A phenylalanine in a helix, with leucine, valine and methionine for neighbours, is the most distinctive residue at this site on a bacterial RNA polymerase sigma factor 70 region 4 type 2 domain-containing protein.

Target sequence: MVLDTLPPTERLAFVLHDMFDVPFDQIAPIIERSPAAARQLASRARRRVRGADATGGTDPGRQREIVDAFLAASRSGDFTALLAMLAPDAVVRADAVAVRMGAEREARGAEAVAGTFSGRARVARTALIDGVPGAVFAVDGRPRVVFQFTIVEGRVTAIDLVADPDRLRELDLTILDG

Starting minibinder, 69 residues: PSAAELERRREWRVRPLLEILAKGERSFLEGLAEFGGVETLARRYYIEEWEYKRAALERLIEVVAAEGQ

A model of the two together, with the target as the first chain:
């Protein structure tokens, strides 16, 4: 697991804060650091975890090519091409806001995920999401849904839909056309 | 340092983590009850997310406990 690659102090700060909602001033004495240092340790760990989950060790240029091909296949309704790009146990997951907008919370398995995307990504555009290739659906230049791709060994293993406005505001989005 | 002192140091570091884990479990169970027991994908995701978090903290508790030896 990516967590096991982190120093124990960074793992503690990240797990306690991000997974268990412990405030940094309570984490600080446990890890014998200042609250500010605990915050920095958690931030470093979070970036490592987010980066590792998104790329799975795949080259960023290749990751963009895979995302572009996936969106093109989705727009054209090419079910067979979508299946070929998906890991057998691939999953699509949606946050609570996306579910309220009509998305299924989860679809698991390559056929289910391909069915979810076949003919549906017509207005989604390739974007960099905190520097990682993914997709965005925007209305009047305002992001409404972000699609975070996890790619391992050249296949899409997960797609996370983010529609929560607070989370969207925290993302560094760069739309890529071409 | 005495064996009792070393054990007290280990307990001092481990006990807060055990308390956080217990509180997290109570919060998880409260949230799980809101699903009403109906098997849905959302309920399954909620359980799997908790299981991942619990395992991550349990492994860290083991590391911290071992550092007291």
């Amino acid at each position: 697991m990516v967590l096991d690659t982190l120093p124990p102090t960074e793992r503690l700060a990240f797990v306690l804060h991000d997974m268990f909602d412990v405030p940094f001033d309570q984490i600080a004495p446990i890890i014998e650091r200042s609250p500010a240092a605990a915050r920095q340790l958690a931030s470093r760990a979070r970036r490592r975890v987010r980066g590792a989950d998104a790329t799975g060790g795949t080259d960023p240029g290749r990751q963009r090519e895979i995302v572009d091909a996936f969106l093109a296949a989705s727009r054209s309704g090419d079910f067979t091409a979508l299946l070929a790009m998906l890991a057998p146990d691939a999953v699509v997951r949606a946050d609570a806001v996306a579910v309220r907008m009509g998305a299924e919370r989860e679809a698991r398995g390559a056929e289910a995920v391909a069915g979810t995307f076949s003919g549906r990504a017509r207005v989604a555009r390739t974007a960099l999401i905190d520097g990682v290739p993914g997709a965005v659906f925007a209305v009047d230049g305002r992001p409404r849904v972000v699609f975070q791709f996890t790619i391992v060994e050249g296949r899409v293993t997960a797609i996370d839909l983010v529609a929560d406005p607070d989370r969207l505001r925290e993302l560094d989005l760069t739309i890529l056309d071409g | 340092p005495s064996a009792a002192e070393l054990e007290r140091r280990r307990e001092w570091r481990v006990r807060p983590l055990l308390e956080i884990l217990a509180k997290g479990e109570r919060s998880f169970l409260e949230g799980l009850a809101e699903f009403g027991g109906v098997e849905t994908l959302a309920r399954r995701y909620y359980i799997e997310e908790w299981e991942y978090k619990r395992a991550a903290l349990e492994r860290l508790i083991e590391v911290v406990a071992a550092e007291g030896q």

All structures here, and all verdicts on whether binding rises, falls or holds, are computed rather than measured. Mutations are always in the binder, and each variant is built from and compared with the parent sequence, meaning the best design so far.

## Variant 1: P16V and L17A

Is P16V with L17A a predicted upgrade for binding?

Result: No, it is a large downgrade. In the binder's first helix, P16 rests on target I30, while L17 reaches target L12, L16 and I30. The variant has no reliable modelled pose. Shortening the leucine probably strips away hydrophobic contact, although the proline replacement may contribute.

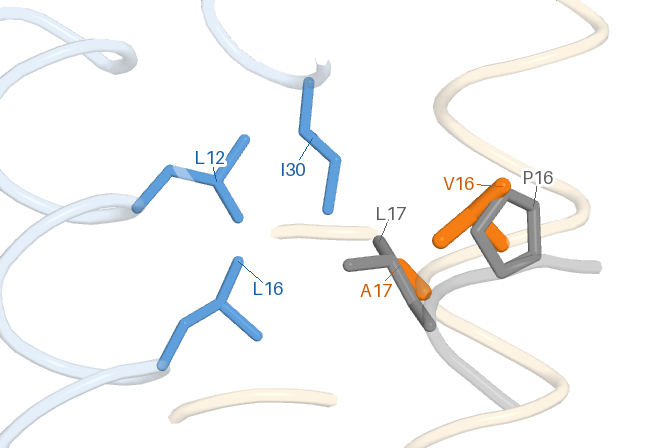
L17A and P16V beside target L12, L16 and I30, with old side chains gray, new ones orange and target residues blue. The close-ups each come from a single predicted structure, whose polar contacts are dashed; the description keeps to bonds found in a majority of the models.

## Variant 2: K53Q and V63A

Is the K53Q and V63A variant expected to hold the target more tightly?

Result: Seemingly not; its predicted grip loosens. In the binder's second helix, Q53 keeps the lysine's contacts with target M19 and F20, but A63 loses the valine's contact with target P8. That loss could matter, though neither mutation is tested alone.

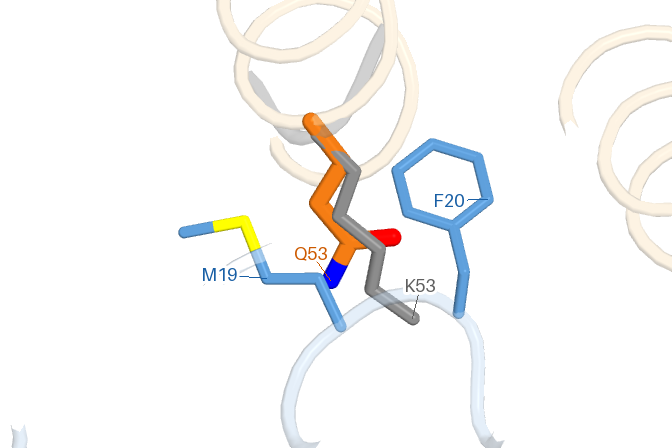
K53Q beside target M19 and F20.

## Variant 3: V63E

Is the V63E variant predicted to bind worse?

Result: No, about equally. Position 63 trades packing against target P8 for a salt bridge with target R11, and binder Y52 loses contact with target M1. The charge pair may offset the lost packing. The parent sequence stays.

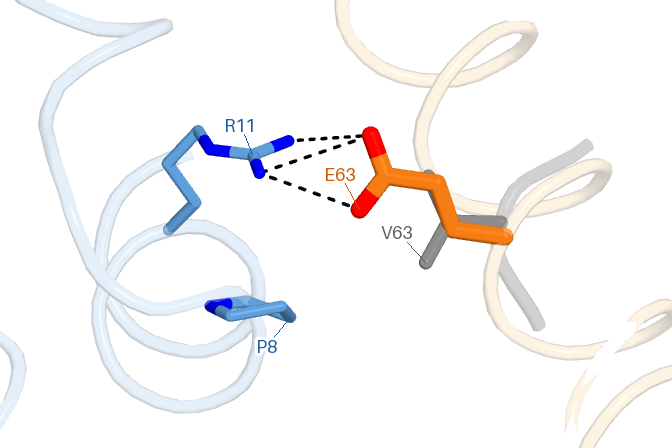
V63E with target P8 and R11.

## Variant 4: I20R

Should I20R go into an affinity-maturation round?

Result: No; it is predicted to undermine binding severely. Binder I20, on the first helix, nestles against target L16, F20 and V22, and the arginine variant cannot be placed with confidence. A charged group is probably costly among these nonpolar side chains.

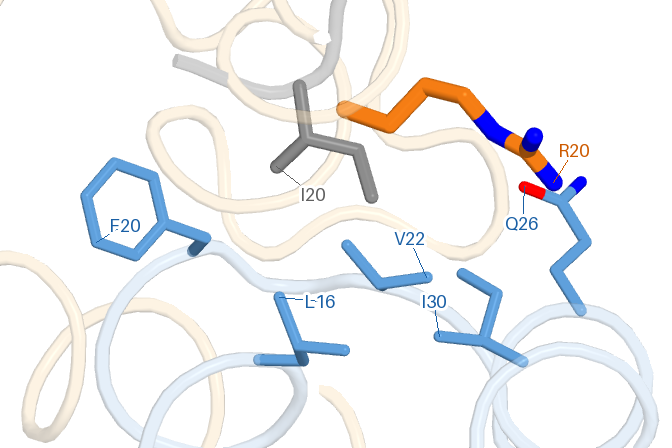
I20R laid onto the parent's pose, with target L16, F20, V22, Q26 and I30.

## Variant 5: L21P and G24N

Is the L21P and G24N variant predicted to bind more or less avidly?

Result: Far less avidly. In the parent sequence, L21 lies against target F20 and G24 grazes it; the variant finds no dependable pose. Proline lacks the backbone hydrogen that a helix normally uses for bonding, so it may distort the first helix, but the asparagine's share is unknown.

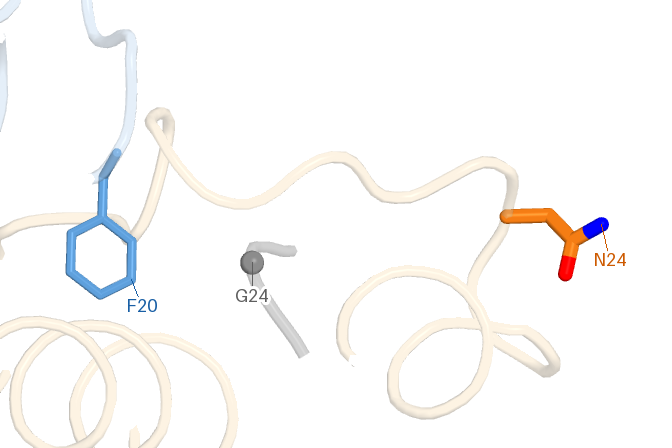
G24N overlaid on the parent's pose near target F20.

## Variant 6: L17M and R59Y

Is predicted binding gained or reduced with L17M and R59Y?

Result: Greatly reduced. Binder L17 sits among target L12, L16 and I30, and binder R59 forms a salt bridge with target D4. After mutation, no convincing complex emerges. Methionine is more flexible than leucine and tyrosine has no positive charge; either difference, or both, could be responsible.

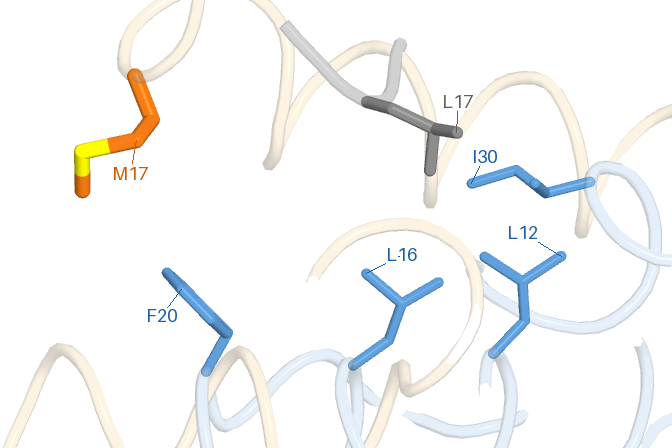
L17M on the parent's pose, with target L12, L16, F20 and I30.

## Variant 7: L60Q

Is L60Q an upgrade over the parent sequence in computed binding?

Result: No, it is a steep downgrade. Binder L60, on the second helix, presses against target R11, L12 and V15, and with glutamine the binder's placement becomes uncertain. This particular parent sequence seems to depend on the leucine's nonpolar packing.

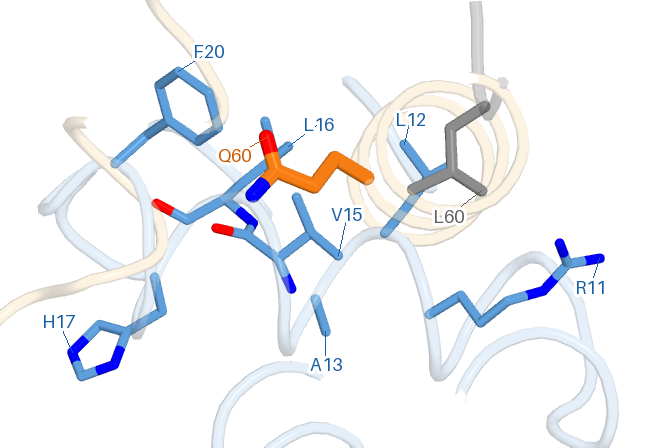
L60Q on the parent's pose, with target residues including R11, L12 and V15.

## Variant 8: A56F

Does the A56F variant hold the target more tightly in the prediction?

Result: Seemingly not; its modelled grip loosens sharply. The small binder A56 fits against target V15, whereas the phenylalanine variant has no trustworthy pose. A rigid aromatic ring may fit poorly at this spot on the second helix.

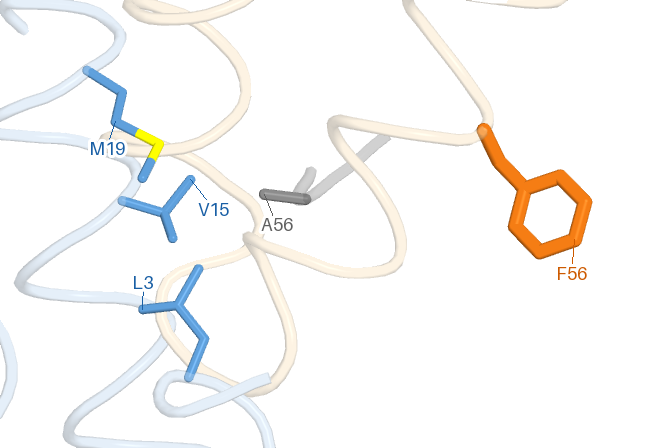
A56F superimposed on the parent's pose, with target L3, V15 and M19.

## Variant 9: K53I

Is the K53I variant expected to bind worse?

Result: Yes, far worse. Binder K53 lies along target M19 and F20, and isoleucine leaves the complex unresolved. Lysine and glutamine both make these contacts, suggesting that a flexible side chain fits better than one branched next to the backbone.

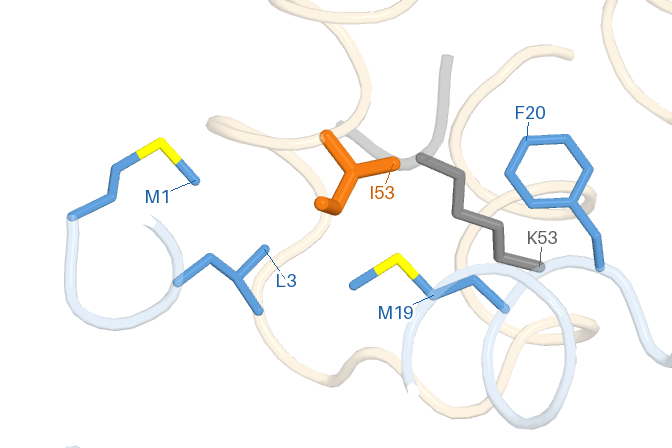
K53I on the parent's pose, with target M1, L3, M19 and F20.

## Variant 10: L60A

Does L60A belong in an affinity-maturation round?

Result: No; predicted binding falls a long way. The leucine's contacts with target R11, L12 and V15 give way to an uncertain pose. Alanine's single methyl group is presumably too short to cover that patch. The starting design is still the parent sequence.

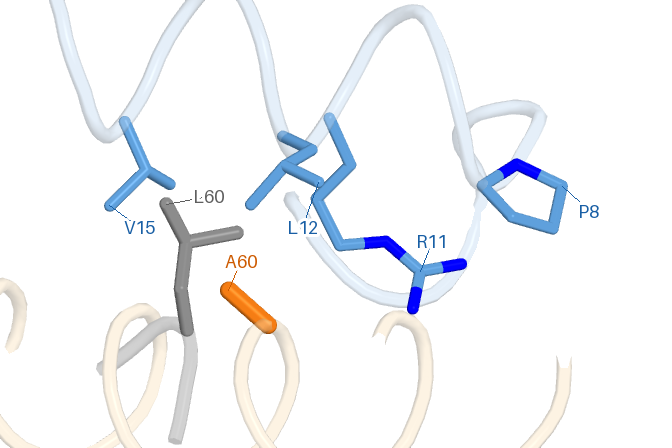
L60A with target P8, R11, L12 and V15.

## Variant 11: Y45R

Is the Y45R variant computed to bind less or more avidly?

Result: More avidly. Binder Y45, on the second helix, leans on target R93, while R45 only brushes target D89; binder A56 also eases off target V15. A positive charge near aspartate may help, but so faint a contact does not fully explain the gain. Y45R joins the parent sequence.

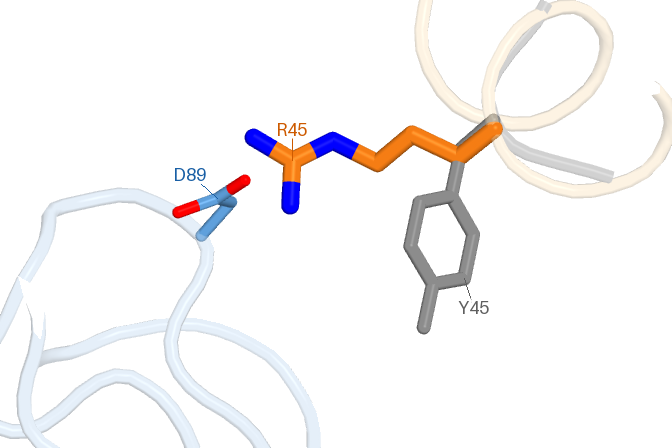
Y45R near target D89, with the old binder laid onto the new pose.

## Variant 12: G24H and W50Y

Is modelled binding gained or reduced with G24H and W50Y?

Result: Reduced. Binder H24 settles against target F20, which glycine only grazes, but Y50 loses the tryptophan's steady contact with the same residue. The smaller ring might be the cost, although the pair does not separate the two effects.

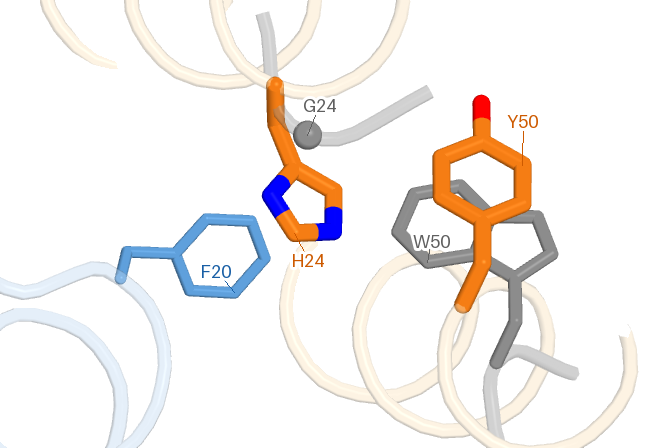
G24H and W50Y around target F20.

## Variant 13: I20Y and L60V

Are I20Y and L60V together a predicted upgrade for binding?

Result: No, they are a downgrade. Binder Y20 keeps target V22 and hydrogen-bonds to target Q26, but gives up target L16 and F20. Binder V60 still meets target R11, L12 and V15, and binder A56 and L57 gain packing. The hydrophobic loss at position 20 is a plausible but unproven cause.

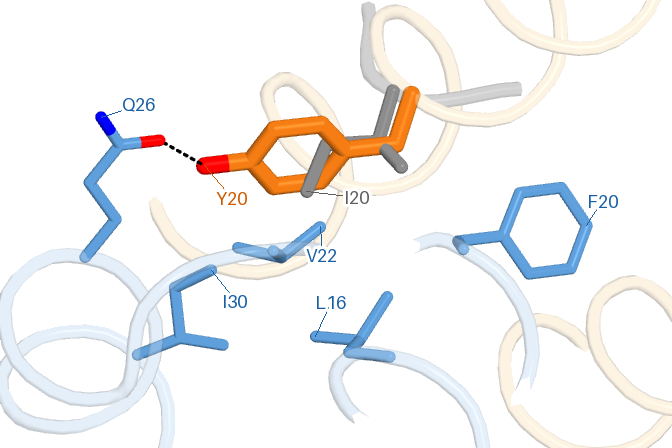
I20Y with target L16, F20, V22, Q26 and I30.

## Variant 14: G24H and A56I

Is the G24H and A56I variant modelled to hold on more tightly?

Result: Seemingly not; its predicted grip stays similar. Binder H24 turns a glancing contact with target F20 into packing and a hydrogen bond to its backbone. Binder I56 engages target L3, V15 and M19, which alanine hardly reaches, and binder K53 hydrogen-bonds to the backbone of target M19. However, binder W50 leaves target F20 and binder Y52 leaves target M19, perhaps cancelling the gains. Neither mutation is kept.

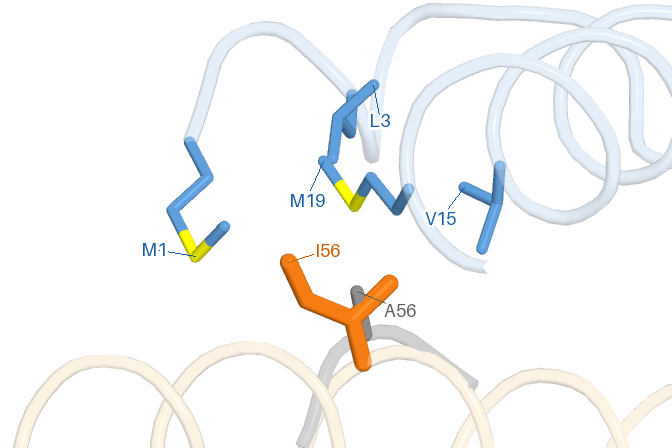
A56I with target M1, L3, V15 and M19.

## Variant 15: E48D and L60Q

Is the E48D and L60Q variant predicted to bind worse?

Result: No, about equally. Position 48 has no lasting target contact before or after, and Q60 retains the leucine's contacts with target R11, L12 and V15. Binder A56 gains target V15 and M19, while binder V63 loses target P8. L60Q is very damaging in variant 7, so its effect evidently depends on context, here Y45R, E48D or both. The parent sequence is unchanged.

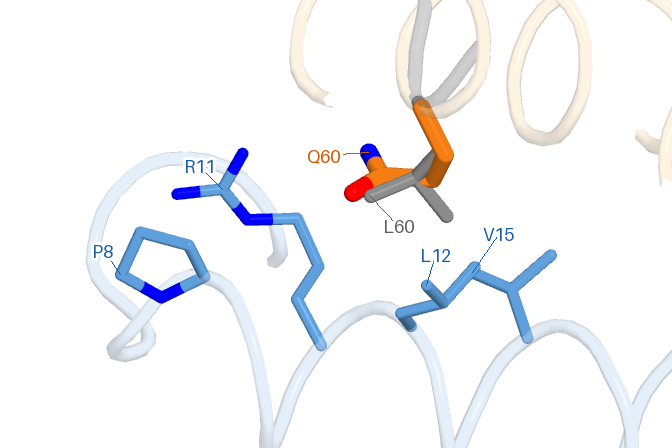
L60Q with target P8, R11, L12 and V15, the old binder laid onto the new pose.

## Variant 16: W50Y and L60E

Should W50Y and L60E go into an affinity-maturation round?

Result: Optional; predicted binding seems unaffected. Binder Y50 again loses target F20. Binder E60 gives up target V15 but still lies against target R11 and L12, adding a salt bridge to that arginine. Binder V63 leaves target P8, while binder A56 and L57 pick up target V15, and A56 also meets target M19. These exchanges may balance out, and neither mutation is carried forward.

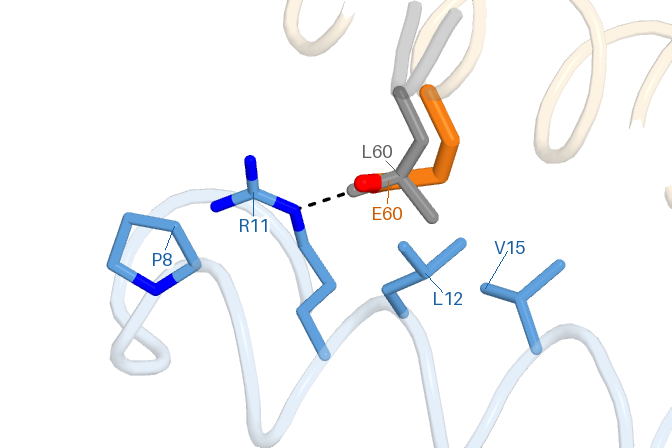
L60E with target P8, R11, L12 and V15.

## Variant 17: P16R and R59H

Is the P16R and R59H variant expected to bind less or more avidly?

Result: Far more avidly. Binder R16 keeps the proline's contact with target I30, while H59 gives up the salt bridge to target D4 and merely skims target R11. Elsewhere, binder W12 and R13 now reach target I30, and R13 also meets target E32. Replacing proline may let the first helix settle closer, but neither mutation can be credited alone. Both enter the parent sequence.

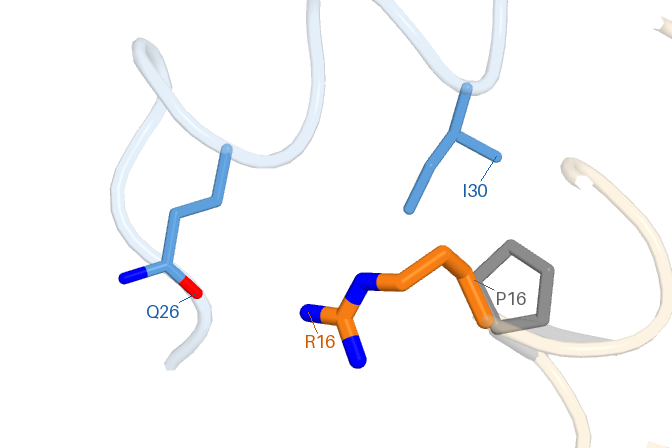
P16R with target Q26 and I30.

## Variant 18: R13N

Is computed binding gained or reduced with R13N?

Result: Sharply reduced. Binder R13 lies against target I30 and E32, hydrogen-bonding to the former's backbone and forming a salt bridge with the latter. N13 keeps only the packing against target I30, and binder W12 loses target P29 and I30. Short, neutral asparagine apparently cannot sustain this network, and it is dropped.

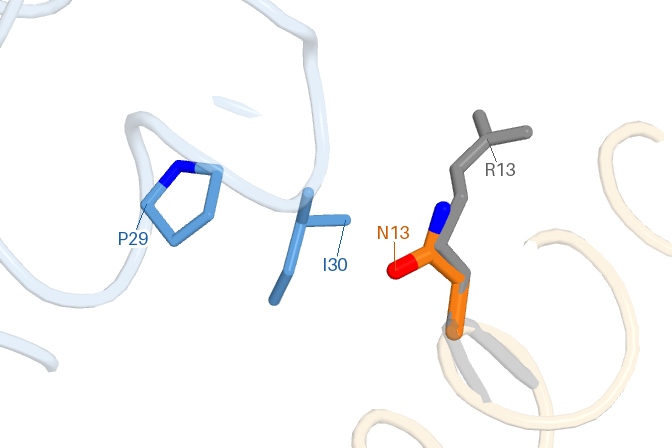
R13N near target P29 and I30, with the old binder laid onto the new pose.

## What the predictions favor

The best design overall is variant 17, carrying P16R, Y45R and R59H. It has a confidently modelled interface and is predicted to bind far better than the start.

Final sequence: PSAAELERRREWRVRRLLEILAKGERSFLEGLAEFGGVETLARRRYIEEWEYKRAALEHLIEVVAAEGQ

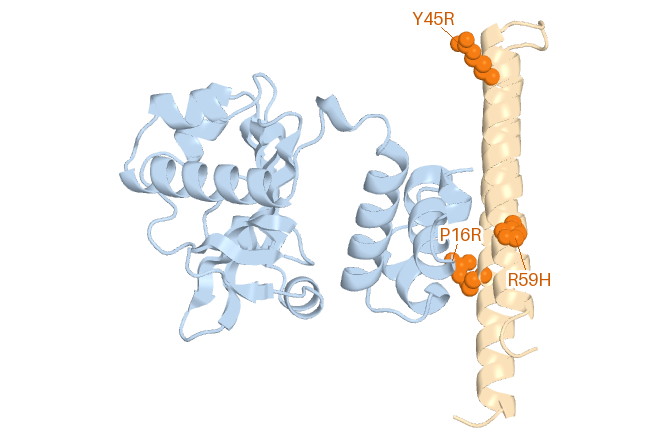
The final complex, with the target pale blue, the binder pale orange and side chains that differ from the start as orange spheres.

The predictions favor a binder that surrounds target F20 and its hydrophobic neighbours. The first helix supplies aliphatic L17, I20 and L21, and the second adds L57 and a flexible K53. At the edge, a long, positive R13 pairs with target E32, while binder W12 and R16 cover target I30. Arginine is preferred to tyrosine at binder position 45.

Binder position 63 accepts valine or glutamate. Leucine suits position 60, where glutamine and glutamate are tolerated only in variants with Y45R and another mutation. The predictions argue against arginine at 20, isoleucine at 53, phenylalanine at 56, alanine at 60 and asparagine at 13. With less certainty, since the evidence comes from paired mutations, they also discourage shortening L17 or placing proline in the first helix.